User: What surface does this nanobody cover on its target, a HIT family protein from Pseudomonadota? Here are the sequences.

Target: MFTLHPQLANDCAVVGDYPICRVLLNKQFSQFPWLILVPKRTALRDLTDMPEQDYLPVMEEVRAAHDGLRDLTGADKMNMGAIGNMVPQLHIHLIARFKDDACWPKPVWGNAEAIPYDADALVKMVETLRETLDVTLVSE

Starting nanobody: QVQLVESGGGLVRTGGSLRLSCAASGSSVEIAVAKWYRQAPGLQREWIATIYSPGRIIYASSVEGRFTGSRENEETVYLYLNNLEPEDTAVYYCEVFIASEKQFYWGQGTQVTVSS

Predicted starting complex, target first:
Amino acid sequence: MFTLHPQLANDCAVVGDYPICRVLLNKQFSQFPWLILVPKRTALRDLTDMPEQDYLPVMEEVRAAHDGLRDLTGADKMNMGAIGNMVPQLHIHLIARFKDDACWPKPVWGNAEAIPYDADALVKMVETLRETLDVTLVSE
Amino acid sequence: QVQLVESGGGLVRTGGSLRLSCAASGSSVEIAVAKWYRQAPGLQREWIATIYSPGRIIYASSVEGRFTGSRENEETVYLYLNNLEPEDTAVYYCEVFIASEKQFYWGQGTQVTVSS
Repeated sequence: MFTLHPQLANDCAVVGDYPICRVLLNKQFSQFPWLILVPKRTALRDLTDMPEQDYLPVMEEVRAAHDGLRDLTGADKMNMGAIGNMVPQLHIHLIARFKDDACWPKPVWGNAEAIPYDADALVKMVETLRETLDVTLVSE
Repeated sequence: QVQLVESGGGLVRTGGSLRLSCAASGSSVEIAVAKWYRQAPGLQREWIATIYSPGRIIYASSVEGRFTGSRENEETVYLYLNNLEPEDTAVYYCEVFIASEKQFYWGQGTQVTVSS
């Protein structure tokens, strides 16, 4: 049974689901619109732990979220990565970057302080992401 | 400080046309996604169109074919209202994501009144 890692559940708002990935919004860094995609499979740590048949479908979901976030935000550049040193559950970051953002051209990790969304801003961003990414709502 | 102003509303006869404008002003303002809504008295706010950056546009089925969105530049988007009917009478709002602010803003709206 798929279970989202507690740290991801704590730090993120659930945007919705693609067939394979759960889409999250990092709610701790409002200055970088920041999605996290988590393949809904058990025991995945690194990319190559994925079942072979999932690679292409997951990359199509990543592309859809990448393009949707770019189009929504008008980002100058998109960053993508999978790190996982602290949260070992496989998760893929998609981050909207702007030439005027807090740490351009450096990666955001280790180079910016958290500025969490306020409640109204979070609701609006999640609503717009759901519309843009055409995800299925997660019941609960 | 970002300011967002809708304009171009007014009184028009059935079958007429209007062009609504949504203009952002402030330091280093750039509109990314823009969304148009309308609200008639006593009704829920209705989404009508979304204009993405770099310009993909989607419409609610109730207005598709009659309303057209466009982007003038990084600071201004339009909504062209054609073949207006009395049922289109409402206050029209735009809501925009401002790239430099990474936030949504919306204005006070502009009144459209369609007479028979």

Model: It covers parts of two helices and the neighbouring loops, where greasy side chains lie among charged ones. Binder CDR1 and CDR2 meet target D71 to T73, the binder also crosses the helix from K124 to T132, and CDR3 reaches F98 and D100 in a target loop. Numbering is sequential along each chain, not an antibody scheme.

Every structure and outcome here is computed, with a predicted interface score standing in for an assay. Each step is compared with the template, the best design so far.

User: The first step is K35N with F97N. What happens?

Model: Binder K35 hydrogen-bonds to target T128 and pairs with E131, though it lies near the like-charged K124. Binder F97 rests against target T73 and M125. Predicted affinity is far lower, and the variant cannot be placed reliably. Short, polar asparagine probably replaces neither the lysine's reach nor the ring's greasy surface, but the two effects cannot be separated.

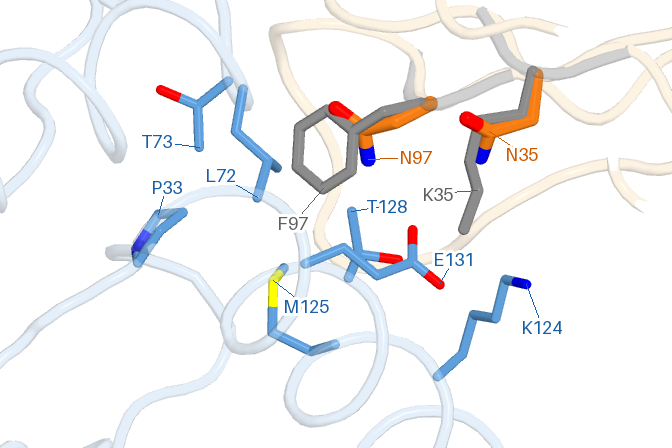
K35N and F97N laid onto the starting pose near target T73, M125, T128 and E131, with old side chains gray, new ones orange and target residues blue. Throughout, dashed lines are the polar contacts of just the one model drawn; the discussion ignores those that don't recur across predictions.

User: What about V33E with S53N?

Model: Binder V33 touches target L72 and shares a backbone hydrogen bond with it, while binder S53 bonds backbone to backbone with target D71. The pair is predicted to be severely damaging, leaving no dependable binding position. Backbone bonds need a close approach, which a carboxylate beside the greasy L72 may disrupt.

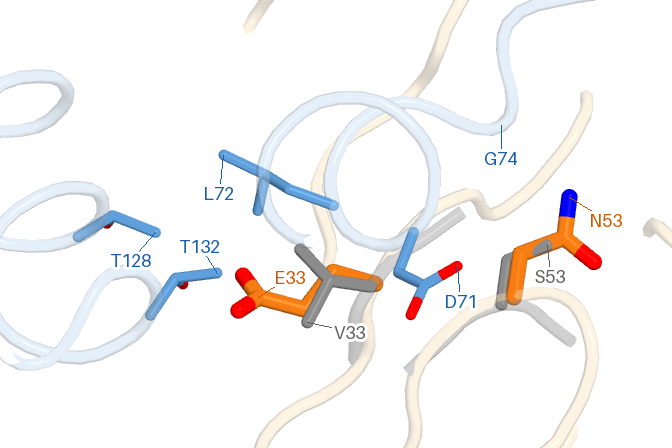
V33E and S53N beside target D71 and L72.

User: How do A99S and K102R fare?

Model: Binder A99 only grazes target T73 and F98. Binder K102 lies against F98 and forms a salt bridge with target D100. The variant is superior by the score and becomes the template. S99 hydrogen-bonds to the T73 backbone and contacts F98, while R102 keeps the lysine's partners and adds target P33 and D101. A small hydroxyl and a broader positive group both seem to suit this patch, though either could account for the gain.

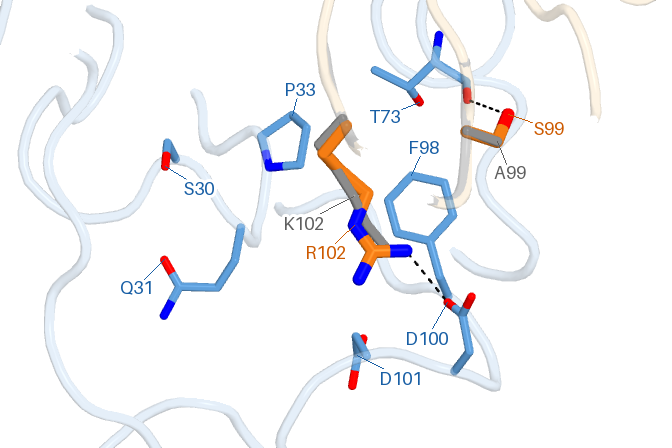
A99S and K102R among target P33, T73, F98, D100 and D101.

User: And I58K with F97Y?

Model: Binder I58 has no consistent partner, and F97 now touches target L72, T73 and M125. Predicted affinity is higher, so both changes carry forward. K58 bonds to the backbone of target E131 and pairs with D134, and Y97 stays against T73 and M125. Binder S53 also settles against target D71, and binder R56 gains a salt bridge to it. The new charge pairs are a plausible cause, but neither change is tested alone.

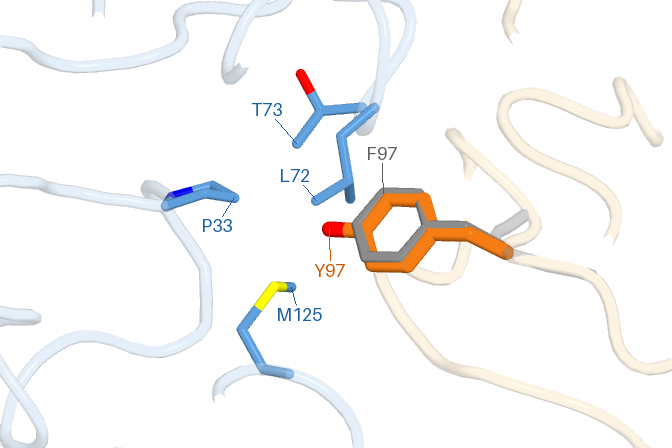
F97Y near target L72, T73 and M125.

User: What do E95S and F104L do?

Model: Binder E95 forms a salt bridge with target K124, and binder F104 spans target K124, M125 and T128. By the score, this variant is far inferior. S95 finds no lasting partner, and L104 reaches only M125 and T128. Binder K35 switches its hydrogen bond from target T128 to T132, and binder V33 and Y52 lose theirs. Releasing K124 from both residues may let the nanobody shift.

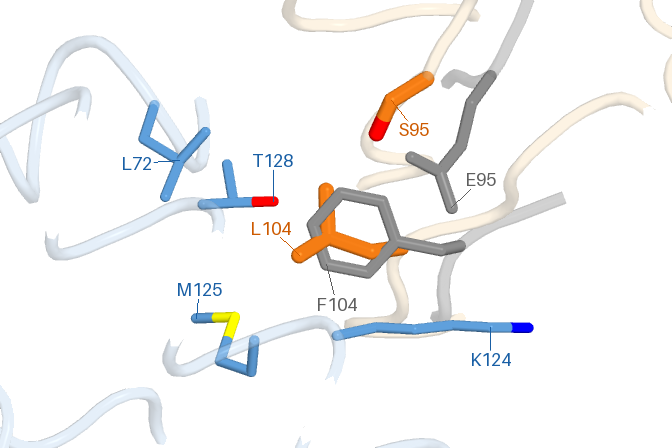
E95S and F104L by target K124, M125 and T128.

User: Suppose the step is Y97M with F104M.

Model: Binder Y97 sits against target T73 and M125, and F104 covers K124, M125 and T128. Predicted affinity is much lower. M97 keeps its partners, but M104 touches only K124. Binder R102 gains a bond to the target Q31 backbone, while the E95 bridge to target K124 and the S99 bond to target T73 disappear. Greasiness alone seems insufficient, and flat, rigid rings may brace this region better than flexible chains.

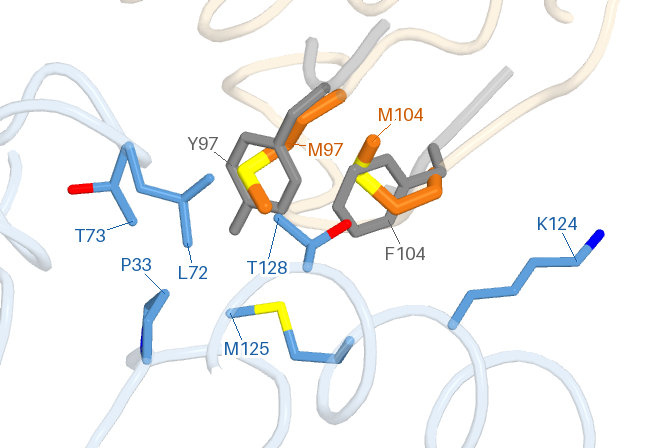
Y97M and F104M around target T73, K124, M125 and T128.

User: How about V33K with S53Y?

Model: Binder V33 and S53 touch target L72 and D71 respectively, each also making a backbone bond. These changes are predicted to be damaging. Both backbone bonds survive, K33 extends to target T128, and Y53 adds target G74. However, binder K35 and Y52 lose their hydrogen bonds to target T128 and T132, and binder P54 leaves D71. The larger side chains probably displace their neighbours.

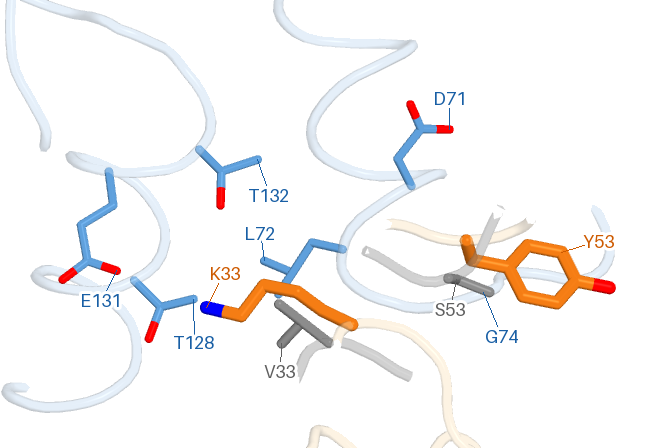
V33K and S53Y near target D71, L72, G74 and T128.

User: What comes of A32S with R56T?

Model: Binder A32 leans on target T73, and binder R56 pairs with target D71. The result is inferior by the score. S32 keeps T73 and bonds to the target L72 backbone, but binder V33 loses its own bond there, and T56 has no steady partner. One hydrogen bond seems merely traded for another while a salt bridge is given up.

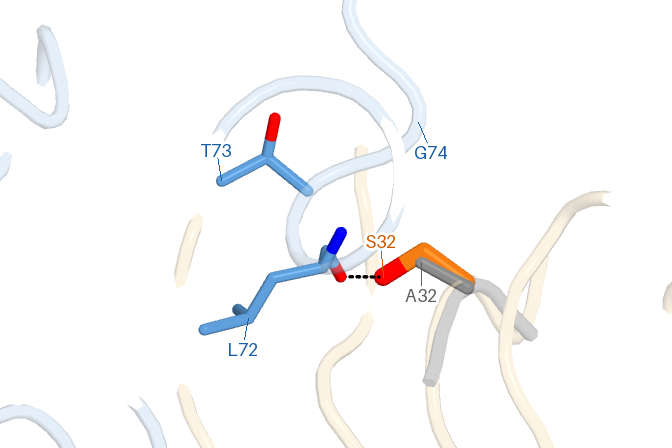
A32S beside target L72, T73 and G74.

User: And A32L with S99W?

Model: Binder A32 touches target T73, while S99 bonds to that residue's backbone and contacts target F98. Predicted affinity is far lower, with no trustworthy arrangement of the complex. Both original residues are small and close to the target, so crowding is a likely cause. Tryptophan also removes the serine's hydroxyl.

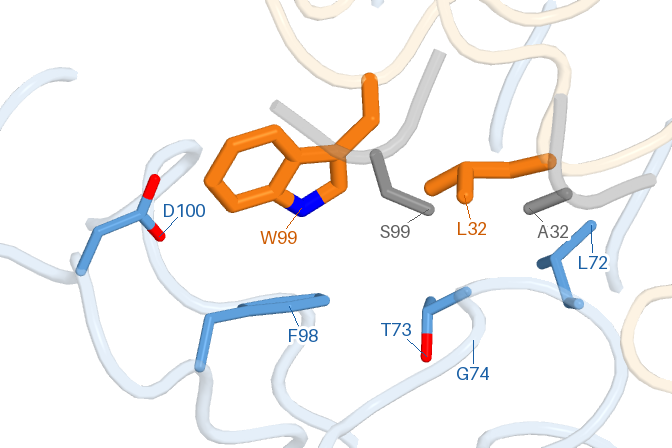
A32L and S99W near target T73, G74 and F98.

User: What is the effect of S53D with R102S?

Model: Binder S53 touches target D71 and bonds to its backbone. Binder R102 contacts target F98 and pairs with D100. The step is predicted to be tolerated, scoring about the same, so the template stays. D53 keeps the backbone bond and touches target G74, and S102 bonds to the backbone of target S30. Binder Q103 gains a bond to target D118, while Y97 and F104 lose target T73 and T128 respectively. The new bonds may offset the losses, suggesting that the D100 bridge is replaceable.

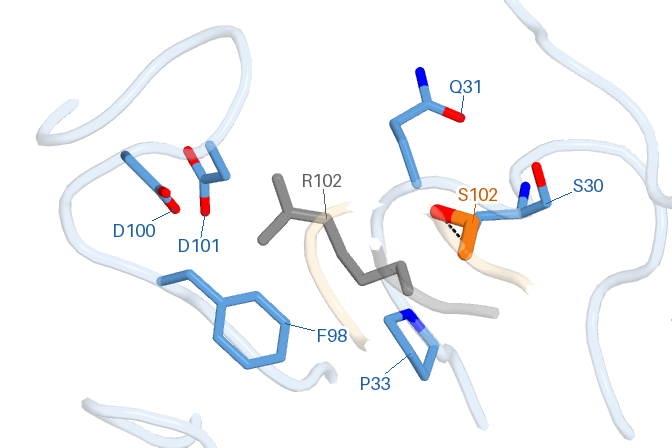
R102S among target S30, F98 and D100.

User: What happens with T50K and F104Q?

Model: Binder T50 hydrogen-bonds to target E131, and F104 lies across target K124, M125 and T128. The variant is far inferior by the score, and its placement is uncertain. Lysine might complement E131, yet may be too long for a spot where threonine already reaches. Glutamine also puts a polar group where a ring covered methionine.

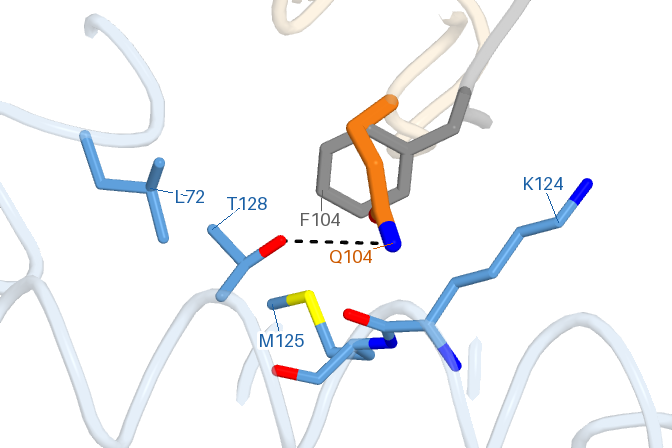
F104Q facing target K124, M125 and T128.

User: And Y52L with F104L?

Model: Binder Y52 contacts target D71 and T132, hydrogen-bonding to the latter, while F104 covers the target helix around M125. This pair is predicted to be heavily damaging, and no reliable binding mode emerges. Leucine offers neither a flat ring nor a hydroxyl, so contacts probably weaken at both sites. Every replacement of F104 so far accompanies a large drop, though always alongside another change.

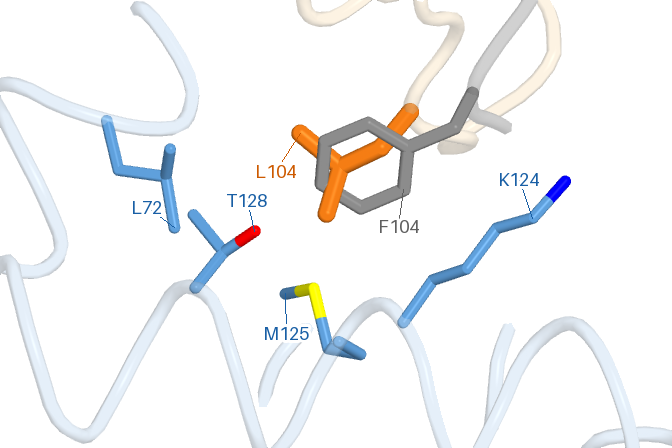
F104L near target K124, M125 and T128.

User: How does K35G with R102E turn out?

Model: In the template, binder K35 bonds to target T128, and R102 meets target F98 and D100. Predicted affinity is much lower, and the model cannot settle on a placement. Serine at 102 is tolerated alongside S53D, so the lost salt bridge seems an incomplete explanation. Glutamate may be repelled by target D100 and D101, and glycine removes the side chain at 35 altogether.

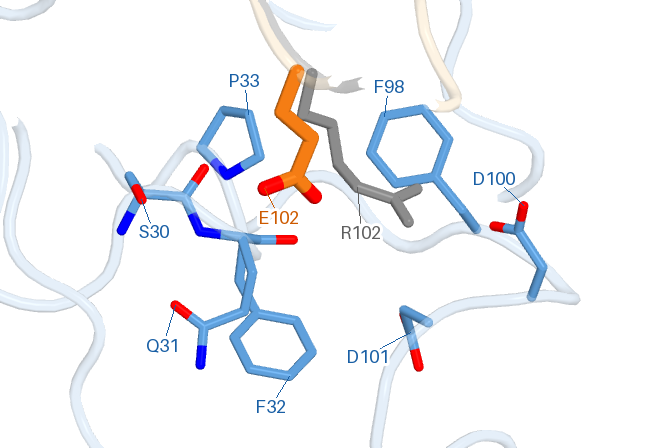
R102E laid onto the template's pose near target F98, D100 and D101.

User: What about Y52K with P54G?

Model: Binder Y52 bridges target D71 and T132, and binder P54 rests on D71. The score rates this variant inferior. K52 touches D71 without forming a salt bridge and loses T132, while G54 hardly reaches D71. Binder K58 also loses its bond to the target E131 backbone. The tyrosine's span probably matters, and glycine may loosen the loop.

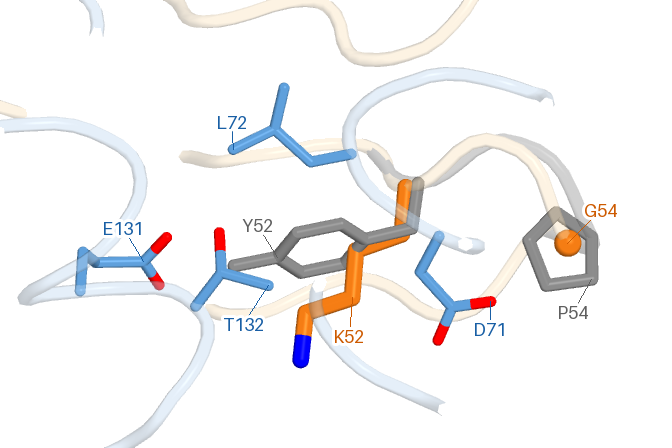
Y52K and P54G near target D71, E131 and T132.

User: And S53H with S100R?

Model: Binder S53 touches target D71 and shares a backbone bond with it, and binder S100 just brushes target D100. Predicted affinity is essentially unchanged, and the template is kept. H53 preserves the backbone bond and touches target G74, while R100 forms a salt bridge with D100. The contacts do not explain why that added bridge brings no net gain.

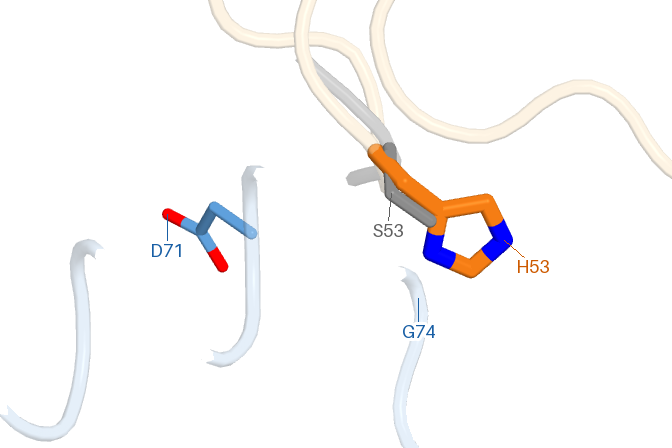
S53H beside target D71 and G74.

User: What do E30R and P54S do?

Model: Binder E30 has no stable contact, and P54 lies against target D71. The step is predicted to be advantageous, and both changes enter the template. R30 bonds to the target G74 backbone and pairs with target D76. S54 hydrogen-bonds to D71, including through its backbone, and binder S53 gains further bonds there. Reversing the charge likely suits this acidic edge, and serine supplies a backbone NH and a hydroxyl that proline lacks. The credit cannot be divided between them.

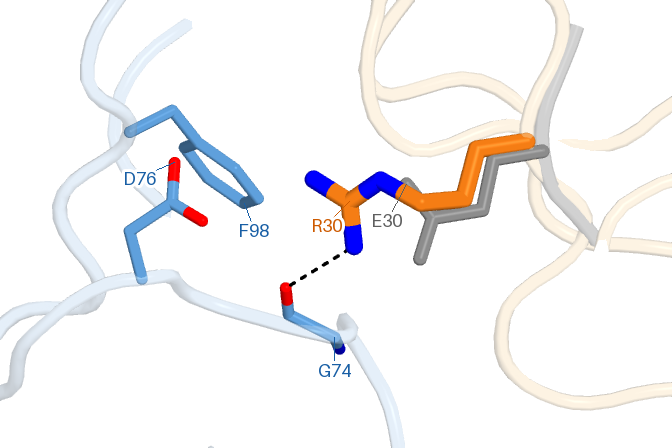
E30R near target G74, D76 and F98.

User: Which design is best overall, and what does this target want from a binder?

Model: The best carries E30R, P54S, I58K, F97Y, A99S and K102R. It is far superior to the start by the score, with a confidently predicted interface.

Final nanobody: QVQLVESGGGLVRTGGSLRLSCAASGSSVRIAVAKWYRQAPGLQREWIATIYSSGRIKYASSVEGRFTGSRENEETVYLYLNNLEPEDTAVYYCEVYISSERQFYWGQGTQVTVSS

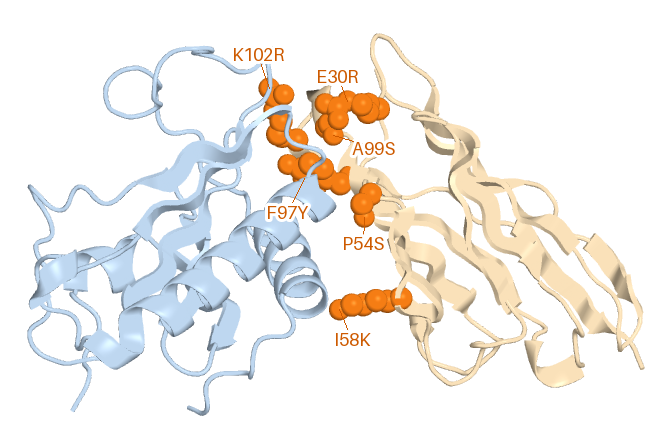
The whole final complex, with the target pale blue, the binder pale orange and side chains that differ from the start as orange spheres.

Because the changes come in pairs, preferences at single positions are inferences. The predictions favor an aromatic core, with binder Y97 and F104 over target M125, and Y52 spanning target D71 and T132. Around it, they favor binder E95 against target K124, and K35 and T50 toward target T128 and E131.

Beside target D71 to T73, they favor compact binder residues: A32 and V33, plus serines at 54 and 99 to donate hydrogen bonds. Position 53 works through its backbone and appears to accept serine, aspartate or histidine. At the rim, long positive side chains at binder 30, 56, 58 and 102 suit target D76, D71, D134 and D100 respectively, although 102 seems negotiable and an extra bridge does not always help.

The predictions argue against replacing the core rings with non-aromatic residues, shortening binder K35 or E95, adding bulk around positions 32, 33, 50 and 99, and placing glutamate at 33 or 102.